# Fitting a nanobody to a beta-lactamase domain protein

A site built from strands, loops and helices poses a mixed chemical problem: a binder must pair with exposed backbone, accommodate charges and cover nonpolar surface without crowding any of them. Here the site lay on a beta-lactamase domain protein from Acidobacteriota, and the binder was a nanobody. All structures and outcomes below were computed predictions, not laboratory measurements.

Target sequence: MGTVDVYLTTHHGKKTSSSPQMVWALHPKVAIMNNGPTTGGSVEAWTTVHNSPGLLDLWQLHKALLNDKSHNSGESYIANLDEHCEGSWIKLTAAQDGSFTVENSRTGYSKSYKK

Starting nanobody: EVQLQASGGGLVQAGGSLRLSCAASGRISSNYYTAWFRQAPGKEREFVTAISWSGDTTSYTDSVKGRFTISRDNAKNTVYLEMNSLKPEDTAVYYCATMEYRPGRDPGDPDDYAYWGQGTQVTVSS

Computed backbone of the complex, before any changes:
Amino acid sequence: MGTVDVYLTTHHGKKTSSSPQMVWALHPKVAIMNNGPTTGGSVEAWTTVHNSPGLLDLWQLHKALLNDKSHNSGESYIANLDEHCEGSWIKLTAAQDGSFTVENSRTGYSKSYKK
Amino acid sequence: EVQLQASGGGLVQAGGSLRLSCAASGRISSNYYTAWFRQAPGKEREFVTAISWSGDTTSYTDSVKGRFTISRDNAKNTVYLEMNSLKPEDTAVYYCATMEYRPGRDPGDPDDYAYWGQGTQVTVSS
């Protein structure tokens, strides 16, 4: 099985789509969890992705409101914080040299990763 | 223990340039981040930019992208901030800070940074 630089969660990061065997085999450098406020991103799914070997950062489309603080990423990595989503996005931009940038539209925070 | 010395501030006209330096003493490893924060009068301290000491990641707030560049010189244990196309809105005290980064830390949150330098004043006149 090959490795990836960026892993996008399936099924909004629901429990059934984020088995350790599948996610950890990919060795993602960065993960983007496309969860909603109460849909996807369970403590189990979040923890599986967060514990991926070699992972640098976990970005979230939404704060997982059913999780405690220790099972959410820092707010710079989270596009939407409130129950009533403002429509903020996470954008990934890849360059020809294999580097990529992830941006949080809510705050304008961006982070660039070298290959 | 890490000690940080920020320098390079000054008075400059709008459109001008400055280079800030953050010299570190003590042990710094590749998993540390050094960041610049700034604080204008009457405002909260805000994130500006950060770099990992490995050089593999850099971060910026939107208002400075394309104008500011962060870099590092590991031989001198120093991080630099090149500030170009300066605007009056960039007027602030600039602080450098560093932390050991690990999953769960937030580069944009000043409370996650363990070591802080003295501020250096940047004033941009119109």

Residues are numbered sequentially along each chain, not by an antibody scheme. Each round mutated the running best, initially the starting nanobody.

## The target strand and its neighboring helix

Round 1 changed binder Thr57 to Tyr in CDR2, where the threonine had rested against target Lys111 and Tyr113. The mutation pushed predicted binding sharply downward and was discarded. No reliable bound arrangement emerged, perhaps because an aromatic ring was too large for the space beside the target strand.

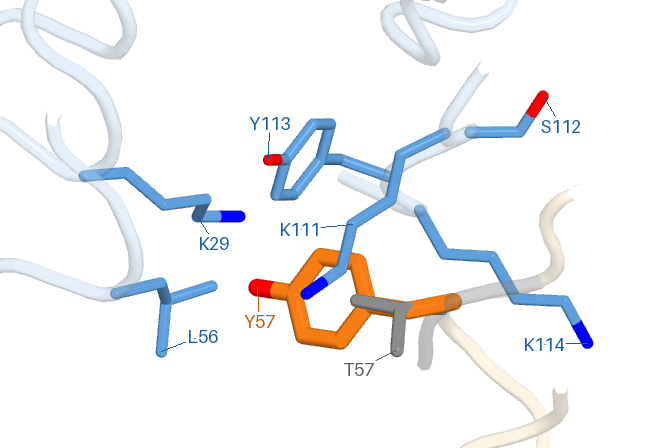
Thr57 to Tyr overlaid on the earlier pose near target Lys111 and Tyr113, with the old side chain gray, the new one orange and target residues blue. These views use one predicted model apiece and draw its polar contacts as dashes; a bond that most other predictions lack is treated as absent in the text.

Round 2 combined binder Tyr33 to Phe in CDR1 with Tyr101 to Leu in CDR3. The former tyrosine had hydrogen-bonded to target Lys111, the latter to target Asp57 and Tyr77. With the pair applied, predicted binding was greatly reduced, and neither was kept. The complex could not be modelled with confidence. Losing the hydroxyl groups may have mattered, but the effects were not separated.

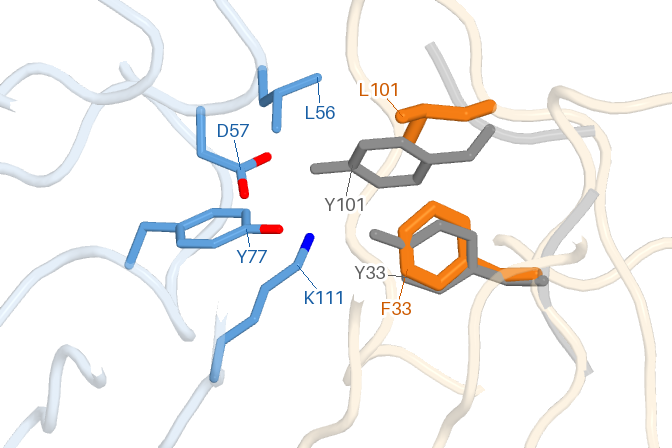
Tyr101 to Leu and Tyr33 to Phe overlaid on the earlier pose, with target Asp57, Tyr77 and Lys111.

Round 3 changed binder Gly55 to Ala, Asp56 to Glu, Thr57 to Ser and Pro107 to Gly. The backbones of the first two had bonded to target Lys114, the threonine had met target Lys111 and Tyr113, and the CDR3 proline had lain on target Tyr77. With these introduced, predicted affinity fell steeply, and the set was dropped. The binder's placement became uncertain, leaving no contacts to identify the cause.

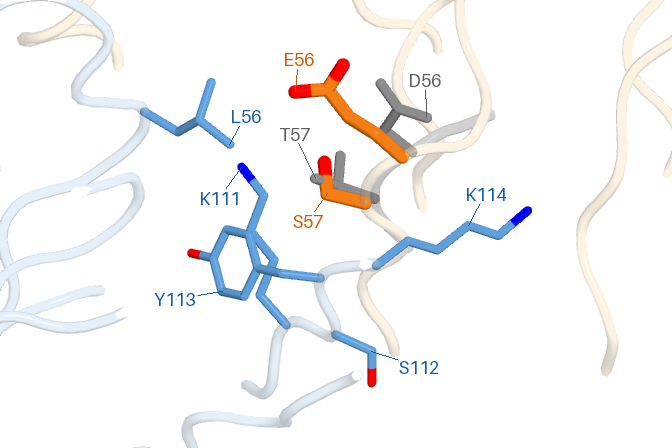
Thr57 to Ser and Asp56 to Glu beside target Lys111, Tyr113 and Lys114.

Round 4 changed binder Thr58 to Val, Arg105 to Tyr, Asp106 to Asn and Gly108 to Asp. The threonine had paired backbones with target Ser112, while the arginine and glycine had grazed target Tyr77 and Ser76, respectively. The aspartate had hydrogen-bonded to the backbone of target Glu75 and Ser76. Together the mutations drove predicted binding far downward and were rejected. No dependable complex resulted. Carboxylates suit the exposed amides at the start of a helix, so losing that charge was one possible cause.

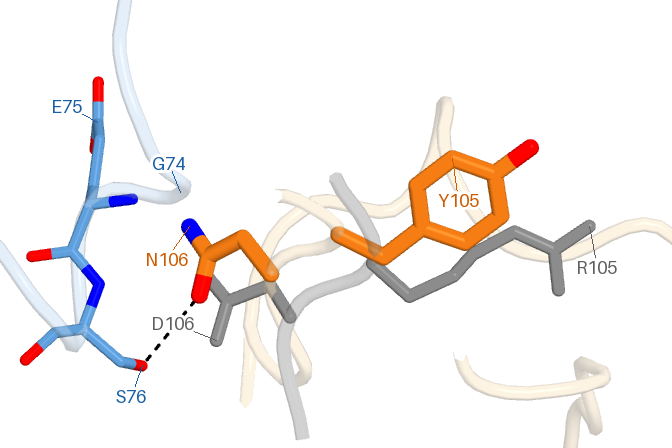
Asp106 to Asn and Arg105 to Tyr near target Gly74, Glu75 and Ser76.

## CDR3 and the leucine patch

Round 5 changed binder Pro103 to Val and Arg105 to Ile. The proline had only brushed target His50, Leu55 and Leu56, as the arginine had target Tyr77. With both applied, predicted binding was enhanced, and this design became the running best. Binder Val103 packed against target His50, Leu55, Leu56 and Asp57, and its backbone bonded to the histidine. Binder Gly104 gained a backbone hydrogen bond with target Gly74, while the new isoleucine stayed peripheral. Better coverage of the leucines plausibly helped, although neither mutation was tested alone.

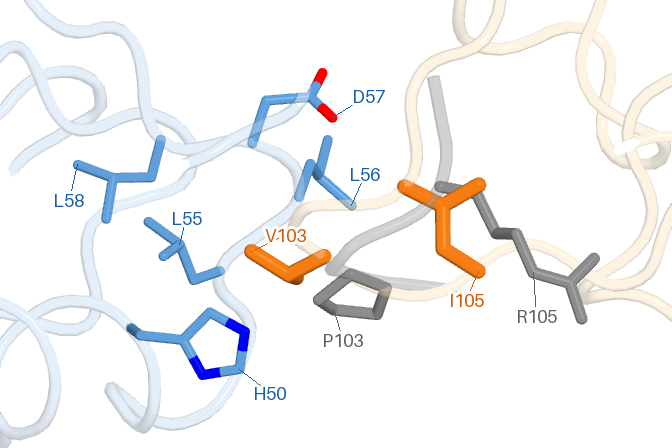
Pro103 to Val and Arg105 to Ile, with target His50, Leu55, Leu56 and Asp57.

Round 6 changed binder Gly104 to Ser and Asp106 to Leu. The glycine had bonded to target Gly74, and the aspartate to target Glu75 and Ser76. With these introduced, computed affinity fell sharply, and both were discarded. No trustworthy pose was found. A leucine side chain cannot accept hydrogen bonds, and serine may have strained the loop, so either could have been responsible.

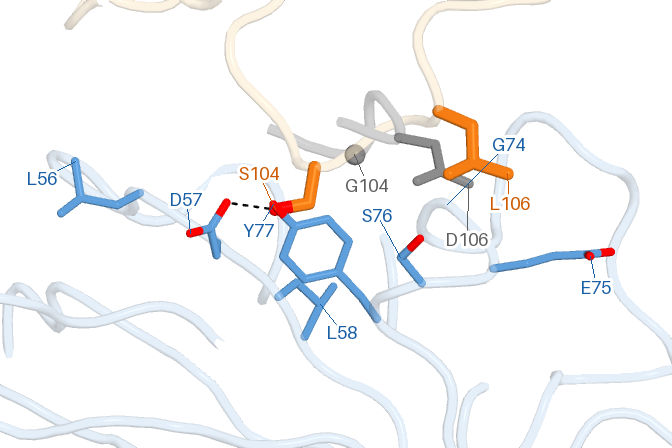
Asp106 to Leu and Gly104 to Ser near target Gly74, Glu75 and Ser76.

Round 7 changed binder Val103 to Ser, replacing the side chain that covered target His50 and Leu55 through Asp57. This pushed predicted binding downward, so valine stayed. Serine still bonded to and touched target His50 but gave up the leucines, and the bond from binder Gly104 to target Gly74 disappeared. The patch apparently preferred a nonpolar partner to a small hydroxyl-bearing one.

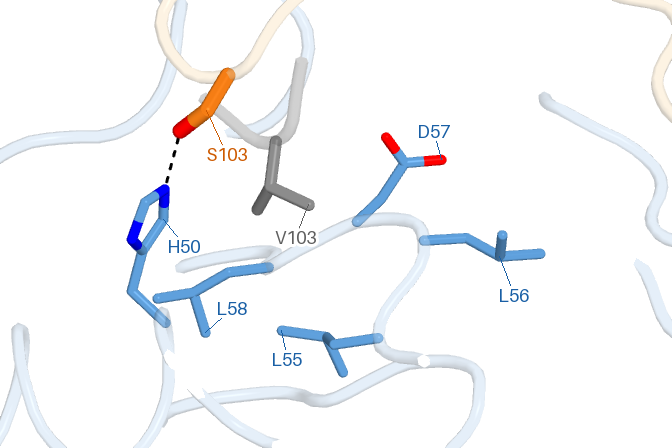
Val103 to Ser beside target His50, Leu55 and Leu56.

Round 8 changed only binder Gly104 to His, at the backbone link to target Gly74. With histidine in place, modelled binding was severely reduced, and glycine was retained. The binder had no convincing placement. Glycine fits tight spaces and adopts backbone angles that other residues resist, and this turn probably needed one of those properties.

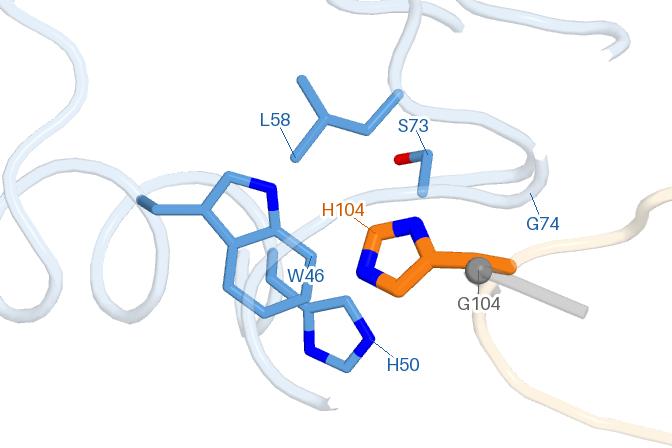
Gly104 to His overlaid on the earlier pose, with target Trp46, His50, Leu58 and Gly74.

## Between the strand and the loop

Round 9 changed binder Ser59 to Lys in CDR2. The serine had hydrogen-bonded to target Tyr109 and sat against target Lys111. With lysine introduced, predicted affinity fell a long way, and the mutation was dropped. No reliable complex was obtained, but a long cationic side chain could have crowded the strand or repelled the target lysine.

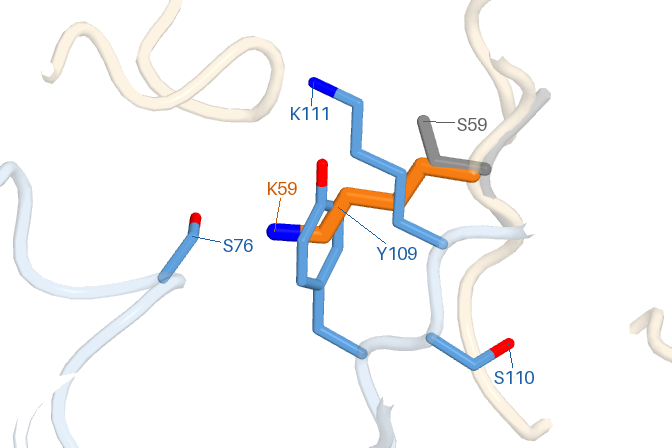
Ser59 to Lys overlaid on the earlier pose near target Tyr109, Ser110 and Lys111.

Round 10 changed binder Tyr101 to His, replacing the hydrogen-bond partner of target Asp57 and Tyr77. The mutation moved predicted binding upward and entered the running best. Histidine kept a bond to target Asp57, packed against target Leu56 and bonded to that leucine's backbone, although binder Ser59 lost its bond to target Tyr109. The compact polar ring seemed to fit the loop better, offering hydrogen bonds that the leucine of round 2 could not.

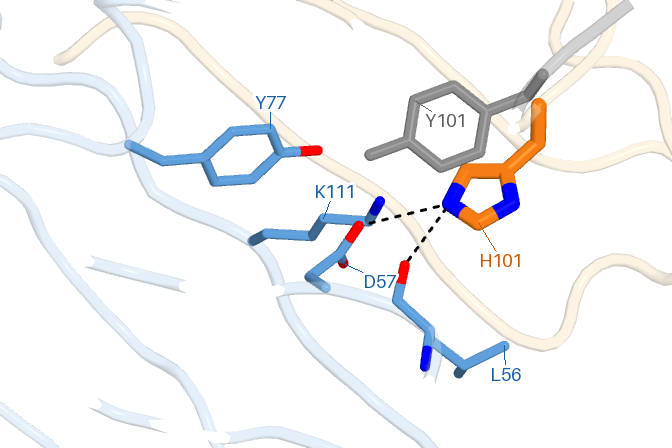
Tyr101 to His among target Leu56, Asp57 and Tyr77.

Round 11 changed binder Tyr32 to Ala, Tyr33 to Ile, Gly108 to Ala and Asp112 to Asn. Binder Tyr33 had bonded to target Lys111, and the glycine's backbone to target Ser76; the others had no persistent contact. With all four applied, predicted binding was enhanced, and they were carried forward. Binder Ala108 now met target Tyr109, whereas binder Ile33 made no lasting contact. Target Gly108 exchanged its hydrogen bond with binder Asp62 for one with binder Lys65. The methyl group against an aromatic ring may have helped, but no single mutation could be credited.

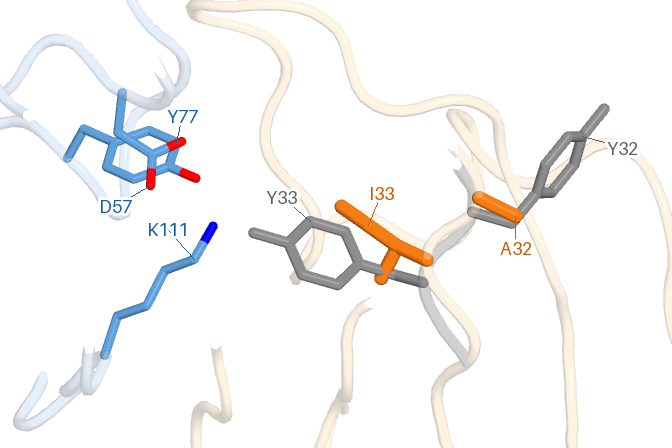
Tyr33 to Ile and Tyr32 to Ala, with target Asp57, Tyr77 and Lys111.

## Across CDR2 and CDR3

Round 12 changed binder Val103 to Pro, over the target leucines, and binder Asp106 to Glu, against target Gly74 through Ser76. With these introduced, predicted affinity held roughly steady, and the running best was unchanged. Glutamate reproduced the aspartate's contacts, consistent with a preference for a carboxylate. Proline now packed against target Leu55 and Leu56 and kept the backbone bond to target His50, suggesting that valine was not essential in this remodelled loop.

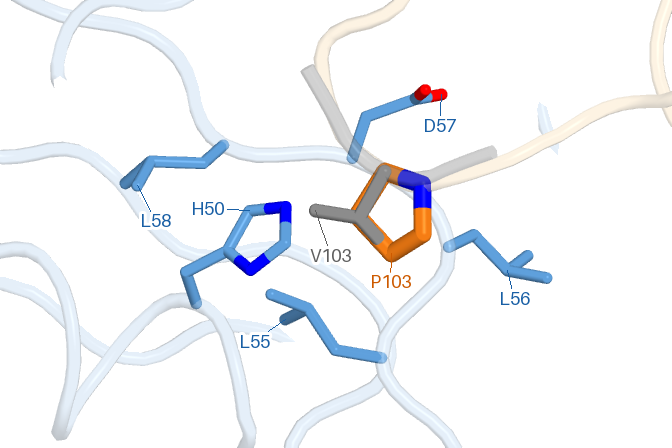
Val103 to Pro beside target His50, Leu55 and Leu56.

Round 13 changed binder Gly55 to Asn and Gly104 to Lys. The former glycine had skimmed target Lys114, and the latter had paired with target Gly74. The combination sent predicted binding steeply downward and was rejected. No credible pose remained. Round 8 made the lysine the likelier cause, though the asparagine could not be cleared.

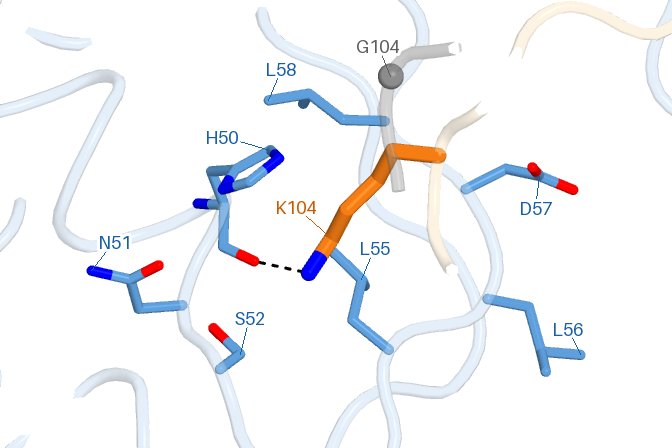
Gly104 to Lys near target His50, Leu55 and Leu58.

Round 14 changed binder Ser52 to Asn, Thr57 to Val, Asp111 to Ser and Ala114 to Asp. Only the threonine had made steady contact, with target Lys111 and Tyr113. With the set applied, predicted binding was approximately maintained, and it was not adopted. Valine preserved that packing, probably because it matches threonine in size and branching, as tyrosine did not.

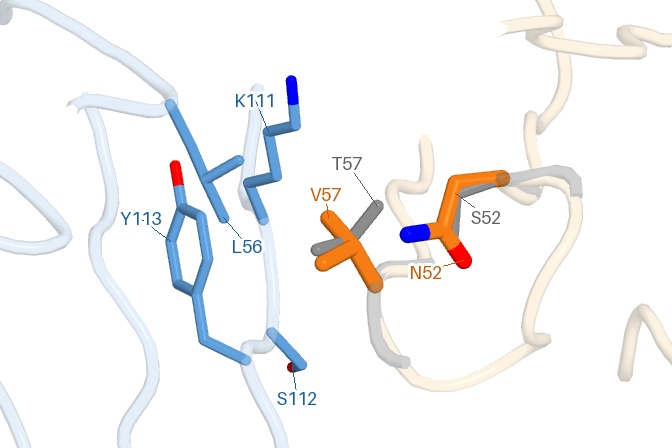
Thr57 to Val and Ser52 to Asn, with target Lys111 and Tyr113.

Round 15 changed binder Pro107 to Asp, removing the ring that lay on target Tyr77. With aspartate introduced, computed affinity held about steady, so proline stayed. The carboxylate formed a hydrogen bond to target Tyr109 and a salt bridge with target Lys111. These gains may have been offset by lost packing and the cost of stripping water from a charge.

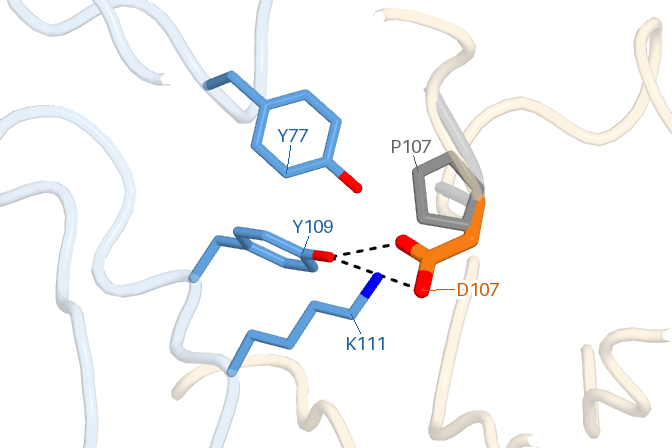
Pro107 to Asp among target Tyr77, Tyr109 and Lys111.

## The whole interface

The overall best was the round 11 design, predicted to bind far better than the start through a confidently modelled interface. It carried Tyr32 to Ala, Tyr33 to Ile, Tyr101 to His, Pro103 to Val, Arg105 to Ile, Gly108 to Ala and Asp112 to Asn.

Final nanobody: EVQLQASGGGLVQAGGSLRLSCAASGRISSNAITAWFRQAPGKEREFVTAISWSGDTTSYTDSVKGRFTISRDNAKNTVYLEMNSLKPEDTAVYYCATMEHRVGIDPADPDNYAYWGQGTQVTVSS

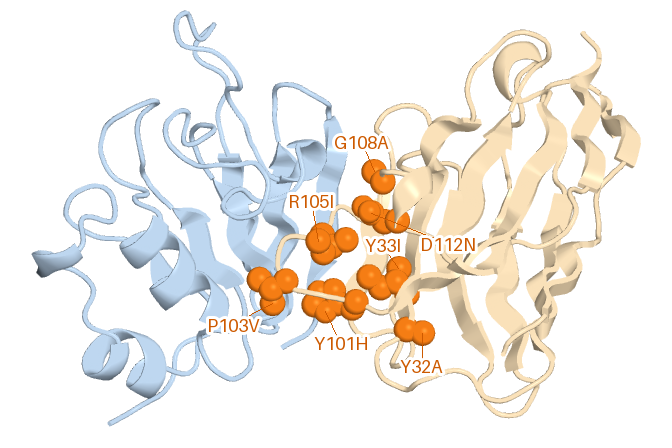
The final complex, with the target pale blue, the binder pale orange and side chains that differ from the start as orange spheres.

Along the strand, the predictions favored backbone pairing of binder Asp56, Thr58 and Tyr60 with target Lys114, Ser112 and Ser110. Binder Phe47 and Ala108 covered target Tyr109, and binder Lys65 formed a salt bridge with target Glu103. Compact side chains suited this face: threonine or valine at binder position 57, and serine at 59.

In CDR3, they favored histidine at 101, a compact nonpolar residue at 103, glycine at 104 and probably a carboxylate at 106, while 107 accepted proline or aspartate. The clearest things to avoid in the binder were an aromatic ring at 57, a long cation at 59, a small polar residue at 103 and, judging from every replacement tried, a side chain at 104.